# Mutations in a minibinder against a Treponema helix-turn-helix protein

The target was a helix-turn-helix domain-containing protein from Treponema.

Target sequence: MAVQFFSSDEIAERANVSRSAVLKWACNNDVGFLGKGVRKTYVFTEEDYERFLKRPKPGKRAKTVDNS

Starting binder sequence: SRAARRRAIAAQLDAFIDSMIINWILNGTPPDYDPDNPEVAAPSPKEREKAPKPPTPDDLADLLAQKRDLIPRIADRLA

All structures and binding outcomes described here were predicted by computation, and none came from an assay.

## R5M/T56L

For predicted binding to the target, R5M/T56L was inconsequential. In binder helix 1, methionine lay against target M1 as arginine had, while loop position 56 gave up only a glancing contact with target R39. The starting design remained the template, the best design so far and the basis of the next variant.

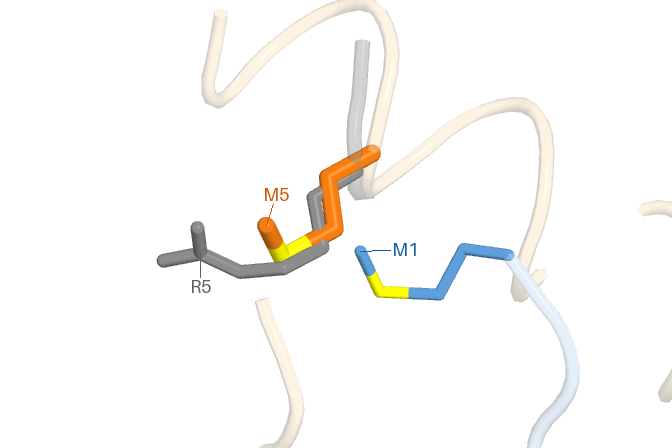
R5M beside target M1, with the old side chain in gray, the new one in orange and the target residue in blue. Only one of the repeated predictions is pictured each time, with dashes for its possible hydrogen bonds; the text counts only contacts that most of the models share.

## I17W/A42E

The prediction for I17W/A42E was a setback. In helix 1, tryptophan kept isoleucine's contact with target L34 and reached F33 and V43, while position 42 in helix 2 stayed unengaged. Binder helix 4 lost contacts with target G32 and E47, perhaps through crowding by the large ring, although neither mutation was tested alone.

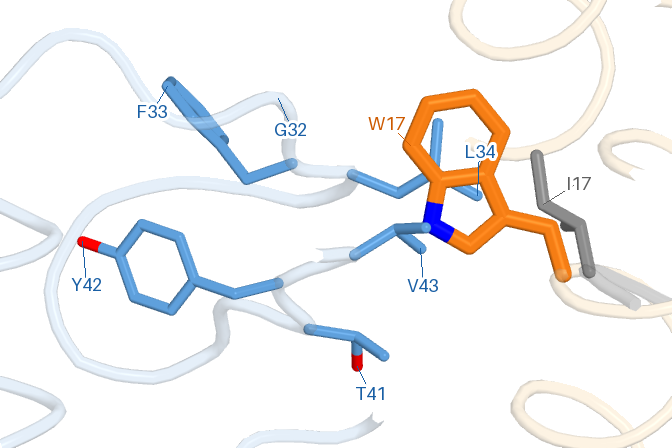
I17W with target F33, L34 and V43.

## R77A

With R77A, the binder's affinity was expected to hold steady. Alanine removed a salt bridge between helix 4 and target E47, suggesting that this ion pair contributed little. The template was unchanged.

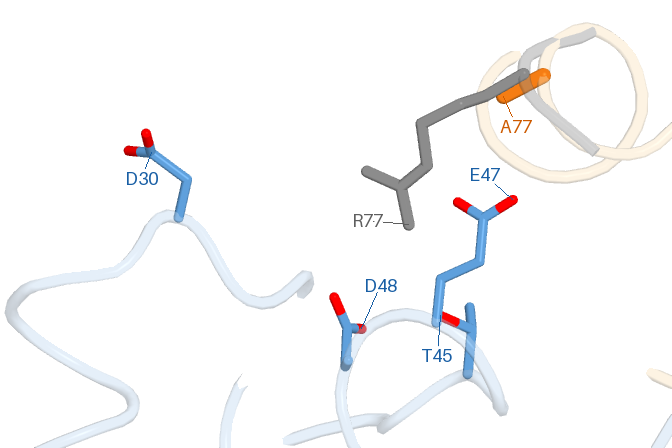
R77A with target T45, E47 and D48.

## K53G

For modelled binding, K53G was beneficial, and the variant became the template. The loop lysine had only grazed target R39, and glycine made no steady contact in this variant, so the contacts did not explain the gain. Removing a positive charge near the arginine, or freeing the backbone, may have helped.

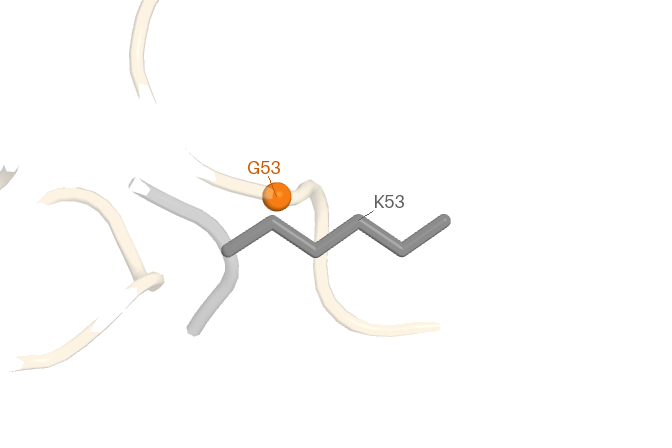
K53G, with no target residue close enough to be drawn.

## D59E/K67A

In summary, D59E/K67A was a predicted setback. Within helix 4, the longer glutamate preserved the salt bridge to target R39 and also leaned against it, while position 67 still only brushed target L34. The binder shifted on the target, and its Q12 lost a hydrogen bond to the backbone of target V3. Neither mutation could be blamed separately.

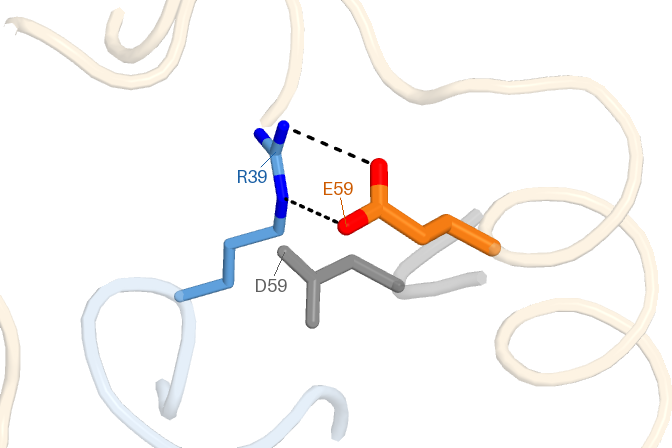
D59E with target R39.

## Q12E/L63I

A binder carrying Q12E/L63I was predicted to keep about the same affinity, so the template stood. Glutamate in helix 1 still touched target F5 but lost glutamine's contacts with V3, including the backbone hydrogen bond. In helix 4, isoleucine took over leucine's nonpolar contact with target L34.

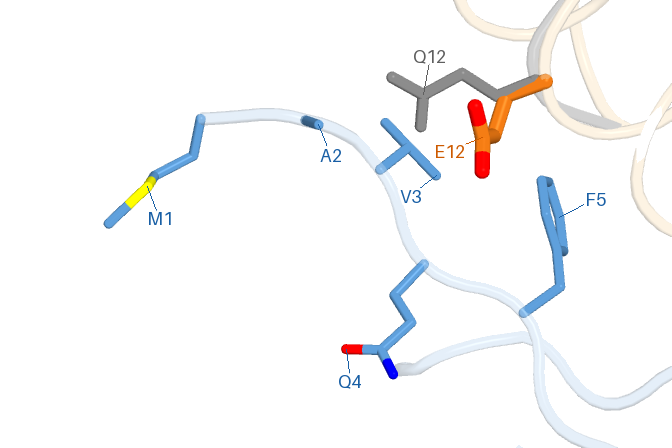
Q12E with target V3, Q4 and F5.

## L78K

For computed binding, L78K was harmful. Leucine at the end of helix 4 had rested on target F5, whereas lysine met V3 instead. The loss of a hydrophobic partner for the aromatic ring was the likely cost.

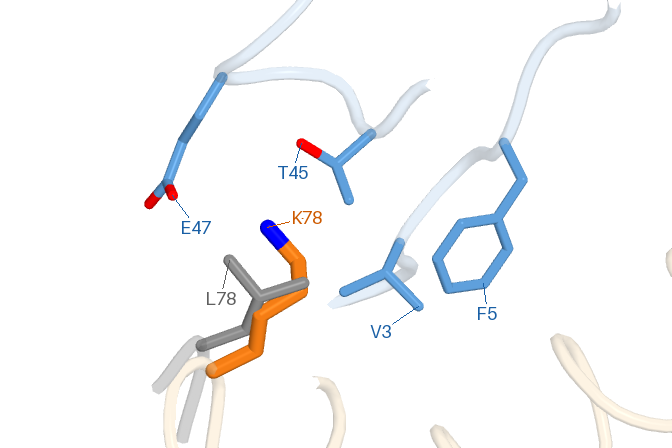
L78K with target V3, F5, T45 and E47.

## L13Y/D59E

The predicted result of L13Y/D59E was an improvement, and both mutations joined K53G in the template. Tyrosine in helix 1 replaced leucine against target F5, and glutamate in helix 4 kept the salt bridge to target R39. Nearby, binder I9 moved from target V3 to F5. An aromatic partner may have suited F5, but the credit belonged to the pair, since D59E had otherwise appeared only alongside K67A.

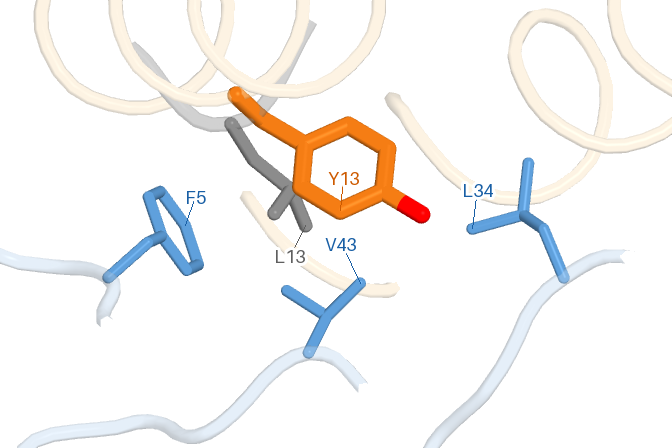
L13Y with target F5, L34 and V43.

## P31D

With P31D, affinity was predicted to fall sharply. The binder loop kept its backbone hydrogen bond to target R19 but lost the proline ring's contact with target T41. Proline probably also stiffened the loop, and aspartate placed another negative charge beside binder D32.

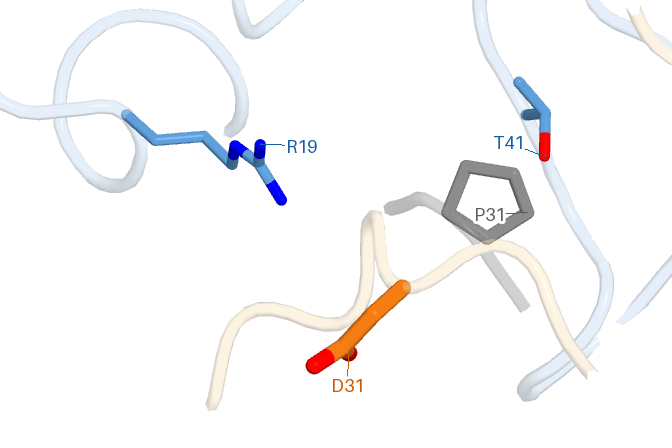
P31D with target R19 and T41.

## F16M/P30E

For predicted binding, F16M/P30E was very harmful. Phenylalanine in helix 1 had spanned target F5, F6, S7 and V43, whereas methionine reached only V3 and F5. In the loop, proline's contact with target R39 gave way to a faint one between glutamate and target R19. The binder shifted position, and either mutation could have contributed.

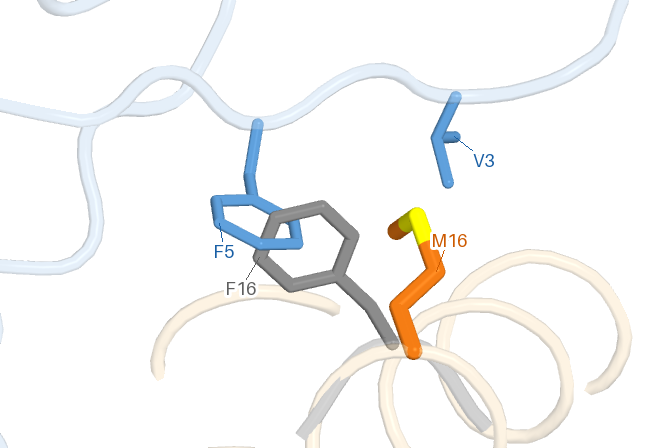
F16M with target V3 and F5, the old binder laid onto the new pose.

## D32P

D32P amounted to a large predicted setback. The loop aspartate had formed hydrogen bonds to target S8 and the Y42 backbone, paired with the charge of R19, and nestled against L23 and T41. Proline merely grazed R19, and the missing carboxylate probably accounted for much of the loss.

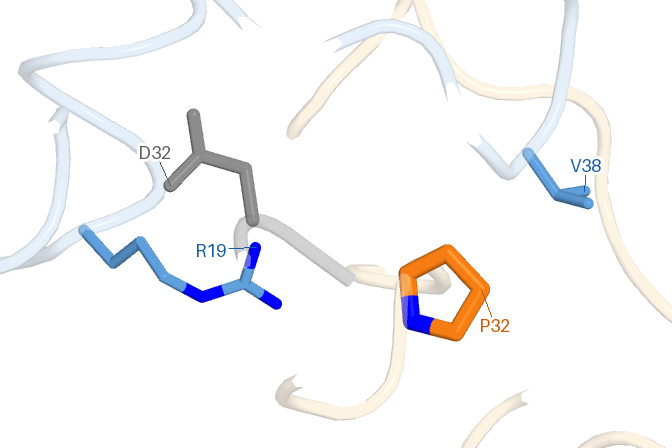
D32P with target R19 and V38, the old binder laid onto the new pose.

## P43L

With P43L in the binder, affinity was expected to rise, and the mutation was carried into the template. The loop leucine touched target V38 more lightly than proline had, while binder V40 settled against V38 and binder D32 lost its salt bridge to target R19. These contacts offered no clear reason for the gain.

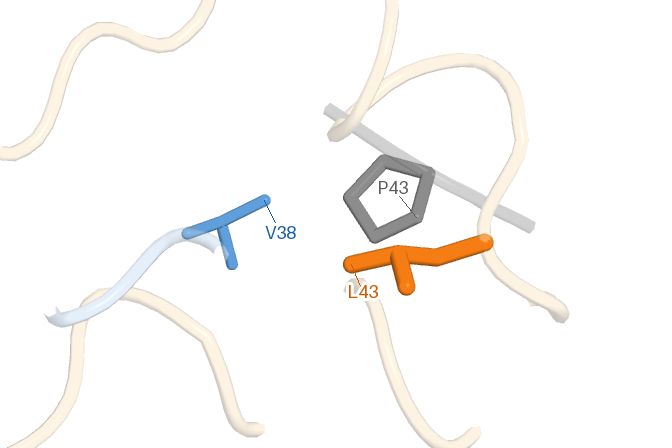
P43L with target V38.

## Q12S

For modelled binding, Q12S made little difference and was not retained. Serine in helix 1 kept both the hydrogen bond to the target V3 backbone and the contact with F5, so glutamine's length appeared unnecessary.

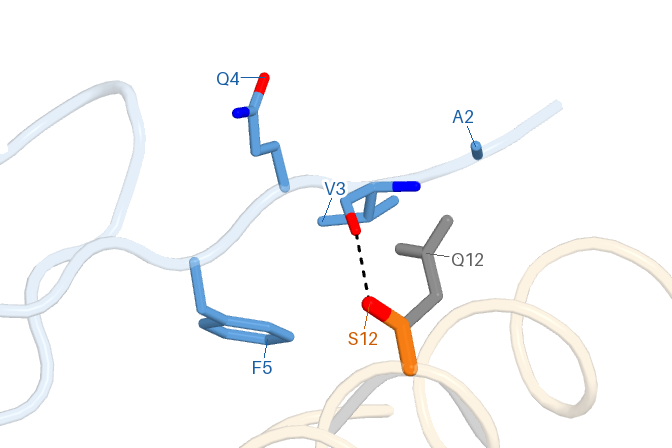
Q12S with target V3, Q4 and F5.

## D32R

The computed outcome of D32R was a large setback. Arginine made no steady contact, forfeiting aspartate's hold on target S8, L23, T41 and Y42. Neighbouring binder P30 and P31 also lost contacts with target R39 and R19, respectively. Together with D32P, this suggested that the site favored a short acidic side chain able to accept hydrogen bonds.

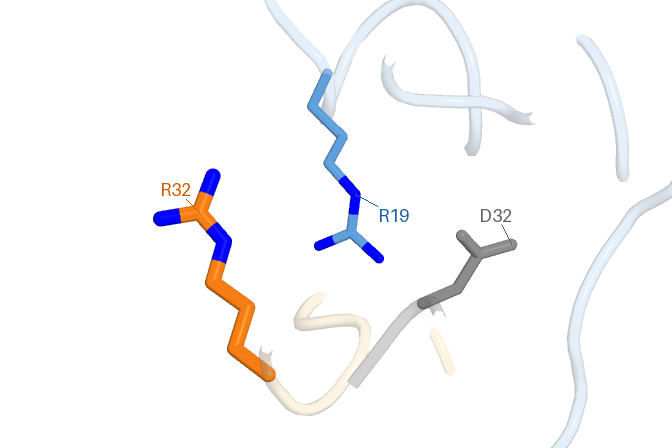
D32R with target R19, the old binder laid onto the new pose.

## L70R

A binder bearing L70R was predicted to hold its affinity, and the template stayed as it was. In helix 4, a nonpolar contact with target L34 was exchanged for a hydrogen bond to the target F33 backbone, apparently an even trade.

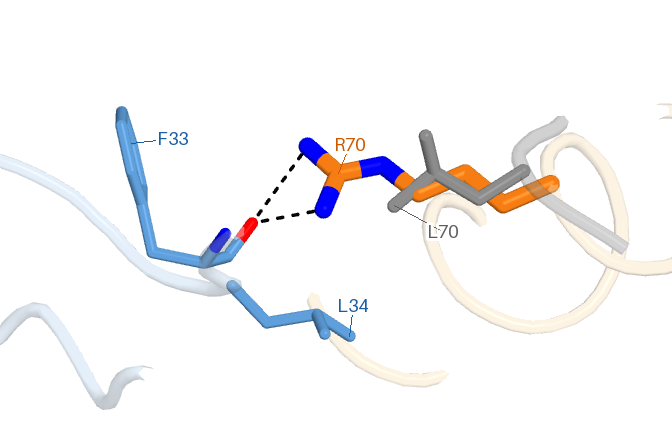
L70R with target F33 and L34.

## I17M/I74Y

For predicted binding, I17M/I74Y was severely harmful. Methionine in helix 1 kept the contact with target L34 and added V43, while tyrosine in helix 4 lay against target T45 instead of F5. Leaving F5 recalled L78K, but both variants that altered I17 also fared worse, so the cause remained unresolved.

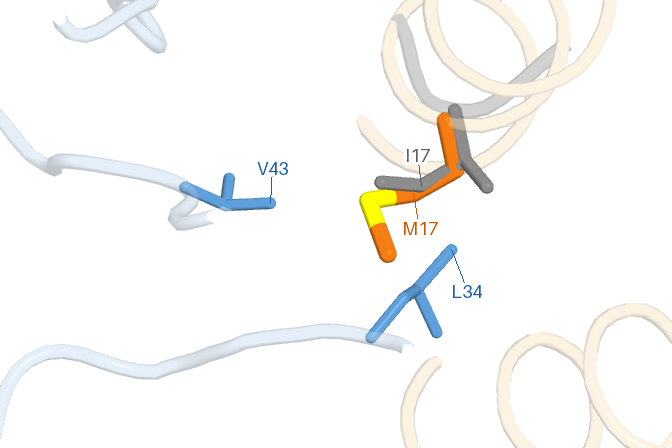
I17M with target L34 and V43.

## F16L

In summary, F16L was a modelled setback. Leucine retained the contact with target F5 but not those with F6, S7 or V43, and new contacts from binder Y13 did not make up the difference. This single mutation suggested that the site preferred a broad aromatic ring to a smaller hydrophobic group, consistent with F16M/P30E.

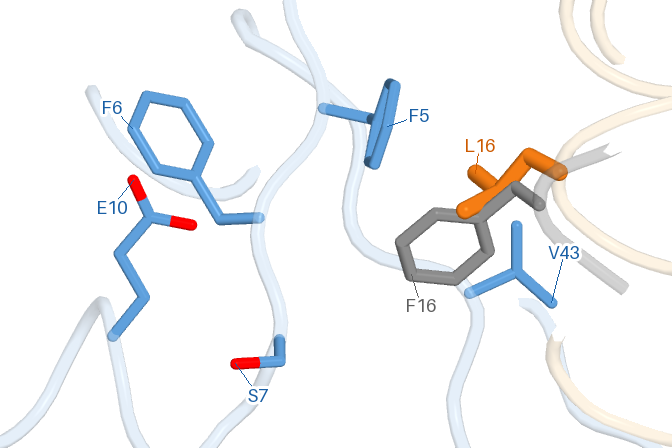
F16L with target F5, F6, S7 and V43.

## D34Y/A51Q

With D34Y/A51Q, affinity was expected to fall. The loop aspartate had only skimmed target S20 and L23, whereas tyrosine lay against R19 and L23 and hydrogen-bonded to the R19 and S20 backbones. Glutamine in helix 3 kept a backbone bond to target R39 and added contact with V38. However, binder Y33 and K50 lost backbone hydrogen bonds to target R19 and R39, respectively, which may have outweighed the additions.

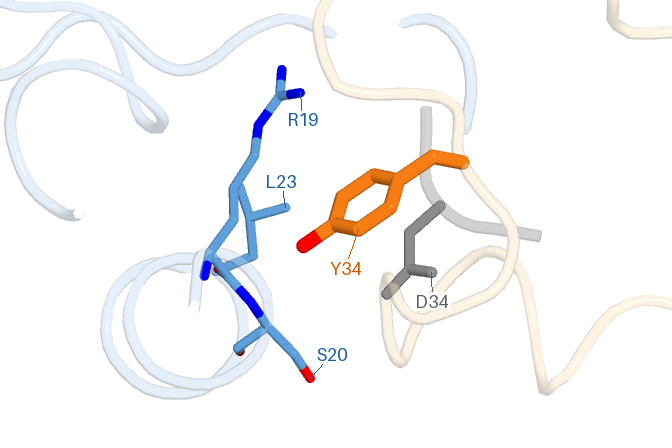
D34Y with target R19, S20 and L23.

## I9V

For computed binding, I9V was inconsequential, leaving the template unchanged. Valine in helix 1 met target V3 as isoleucine had, so the extra carbon seemed dispensable.

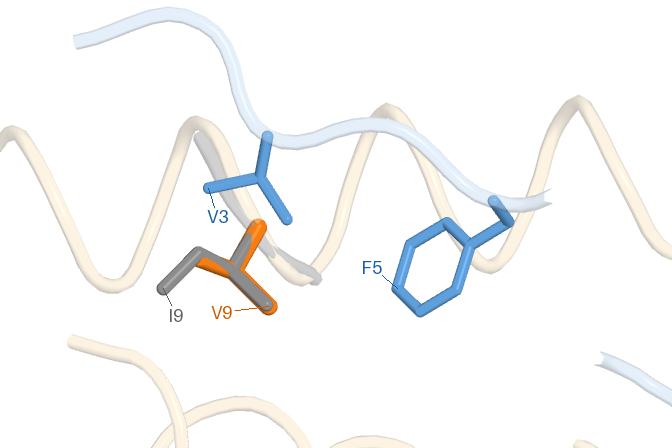
I9V with target V3 and F5.

## L13Y/P43L/K53G/D59E and the target's preferences

The best design carried L13Y/P43L/K53G/D59E. It was predicted to bind far better than the starting design, and its interface was modelled with confidence.

Final binder sequence: SRAARRRAIAAQYDAFIDSMIINWILNGTPPDYDPDNPEVAALSPKEREKAPGPPTPDELADLLAQKRDLIPRIADRLA

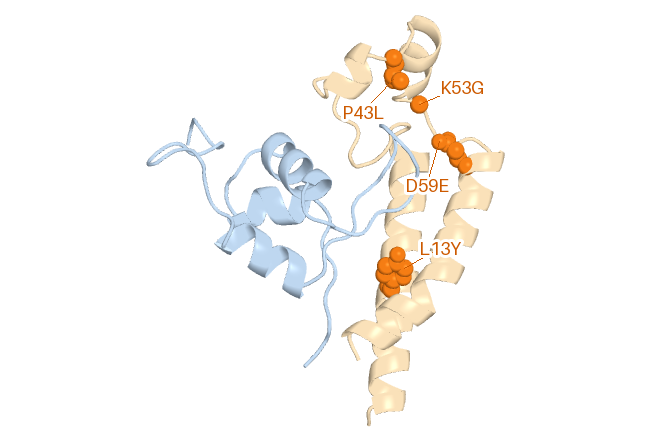
The final complex, with the target in pale blue, the binder in pale orange and the side chains that differ from the start as orange spheres.

The predictions favored hydrophobic cover for target F5, supplied by aromatic F16 and Y13 in binder helix 1 and aliphatic I74 and L78 in helix 4. Binder I17 and L63 gave similar cover to target L34. In the loop, they strongly favored proline at 31 against target T41 and aspartate at 32, hydrogen-bonded to target S8 and Y42. Target R39 was held by an acidic side chain at binder position 59 and by the binder backbone at K50, A51, G53 and P54. Glycine at 53 and leucine at 43 were each preferred, for uncertain reasons.

Binder positions 5, 9, 12, 56, 63, 70 and 77 tolerated the mutations tried. The predictions argued against shrinking F16, putting lysine at 78, replacing P31 or D32, and adding bulk that gained local contacts at the expense of existing ones.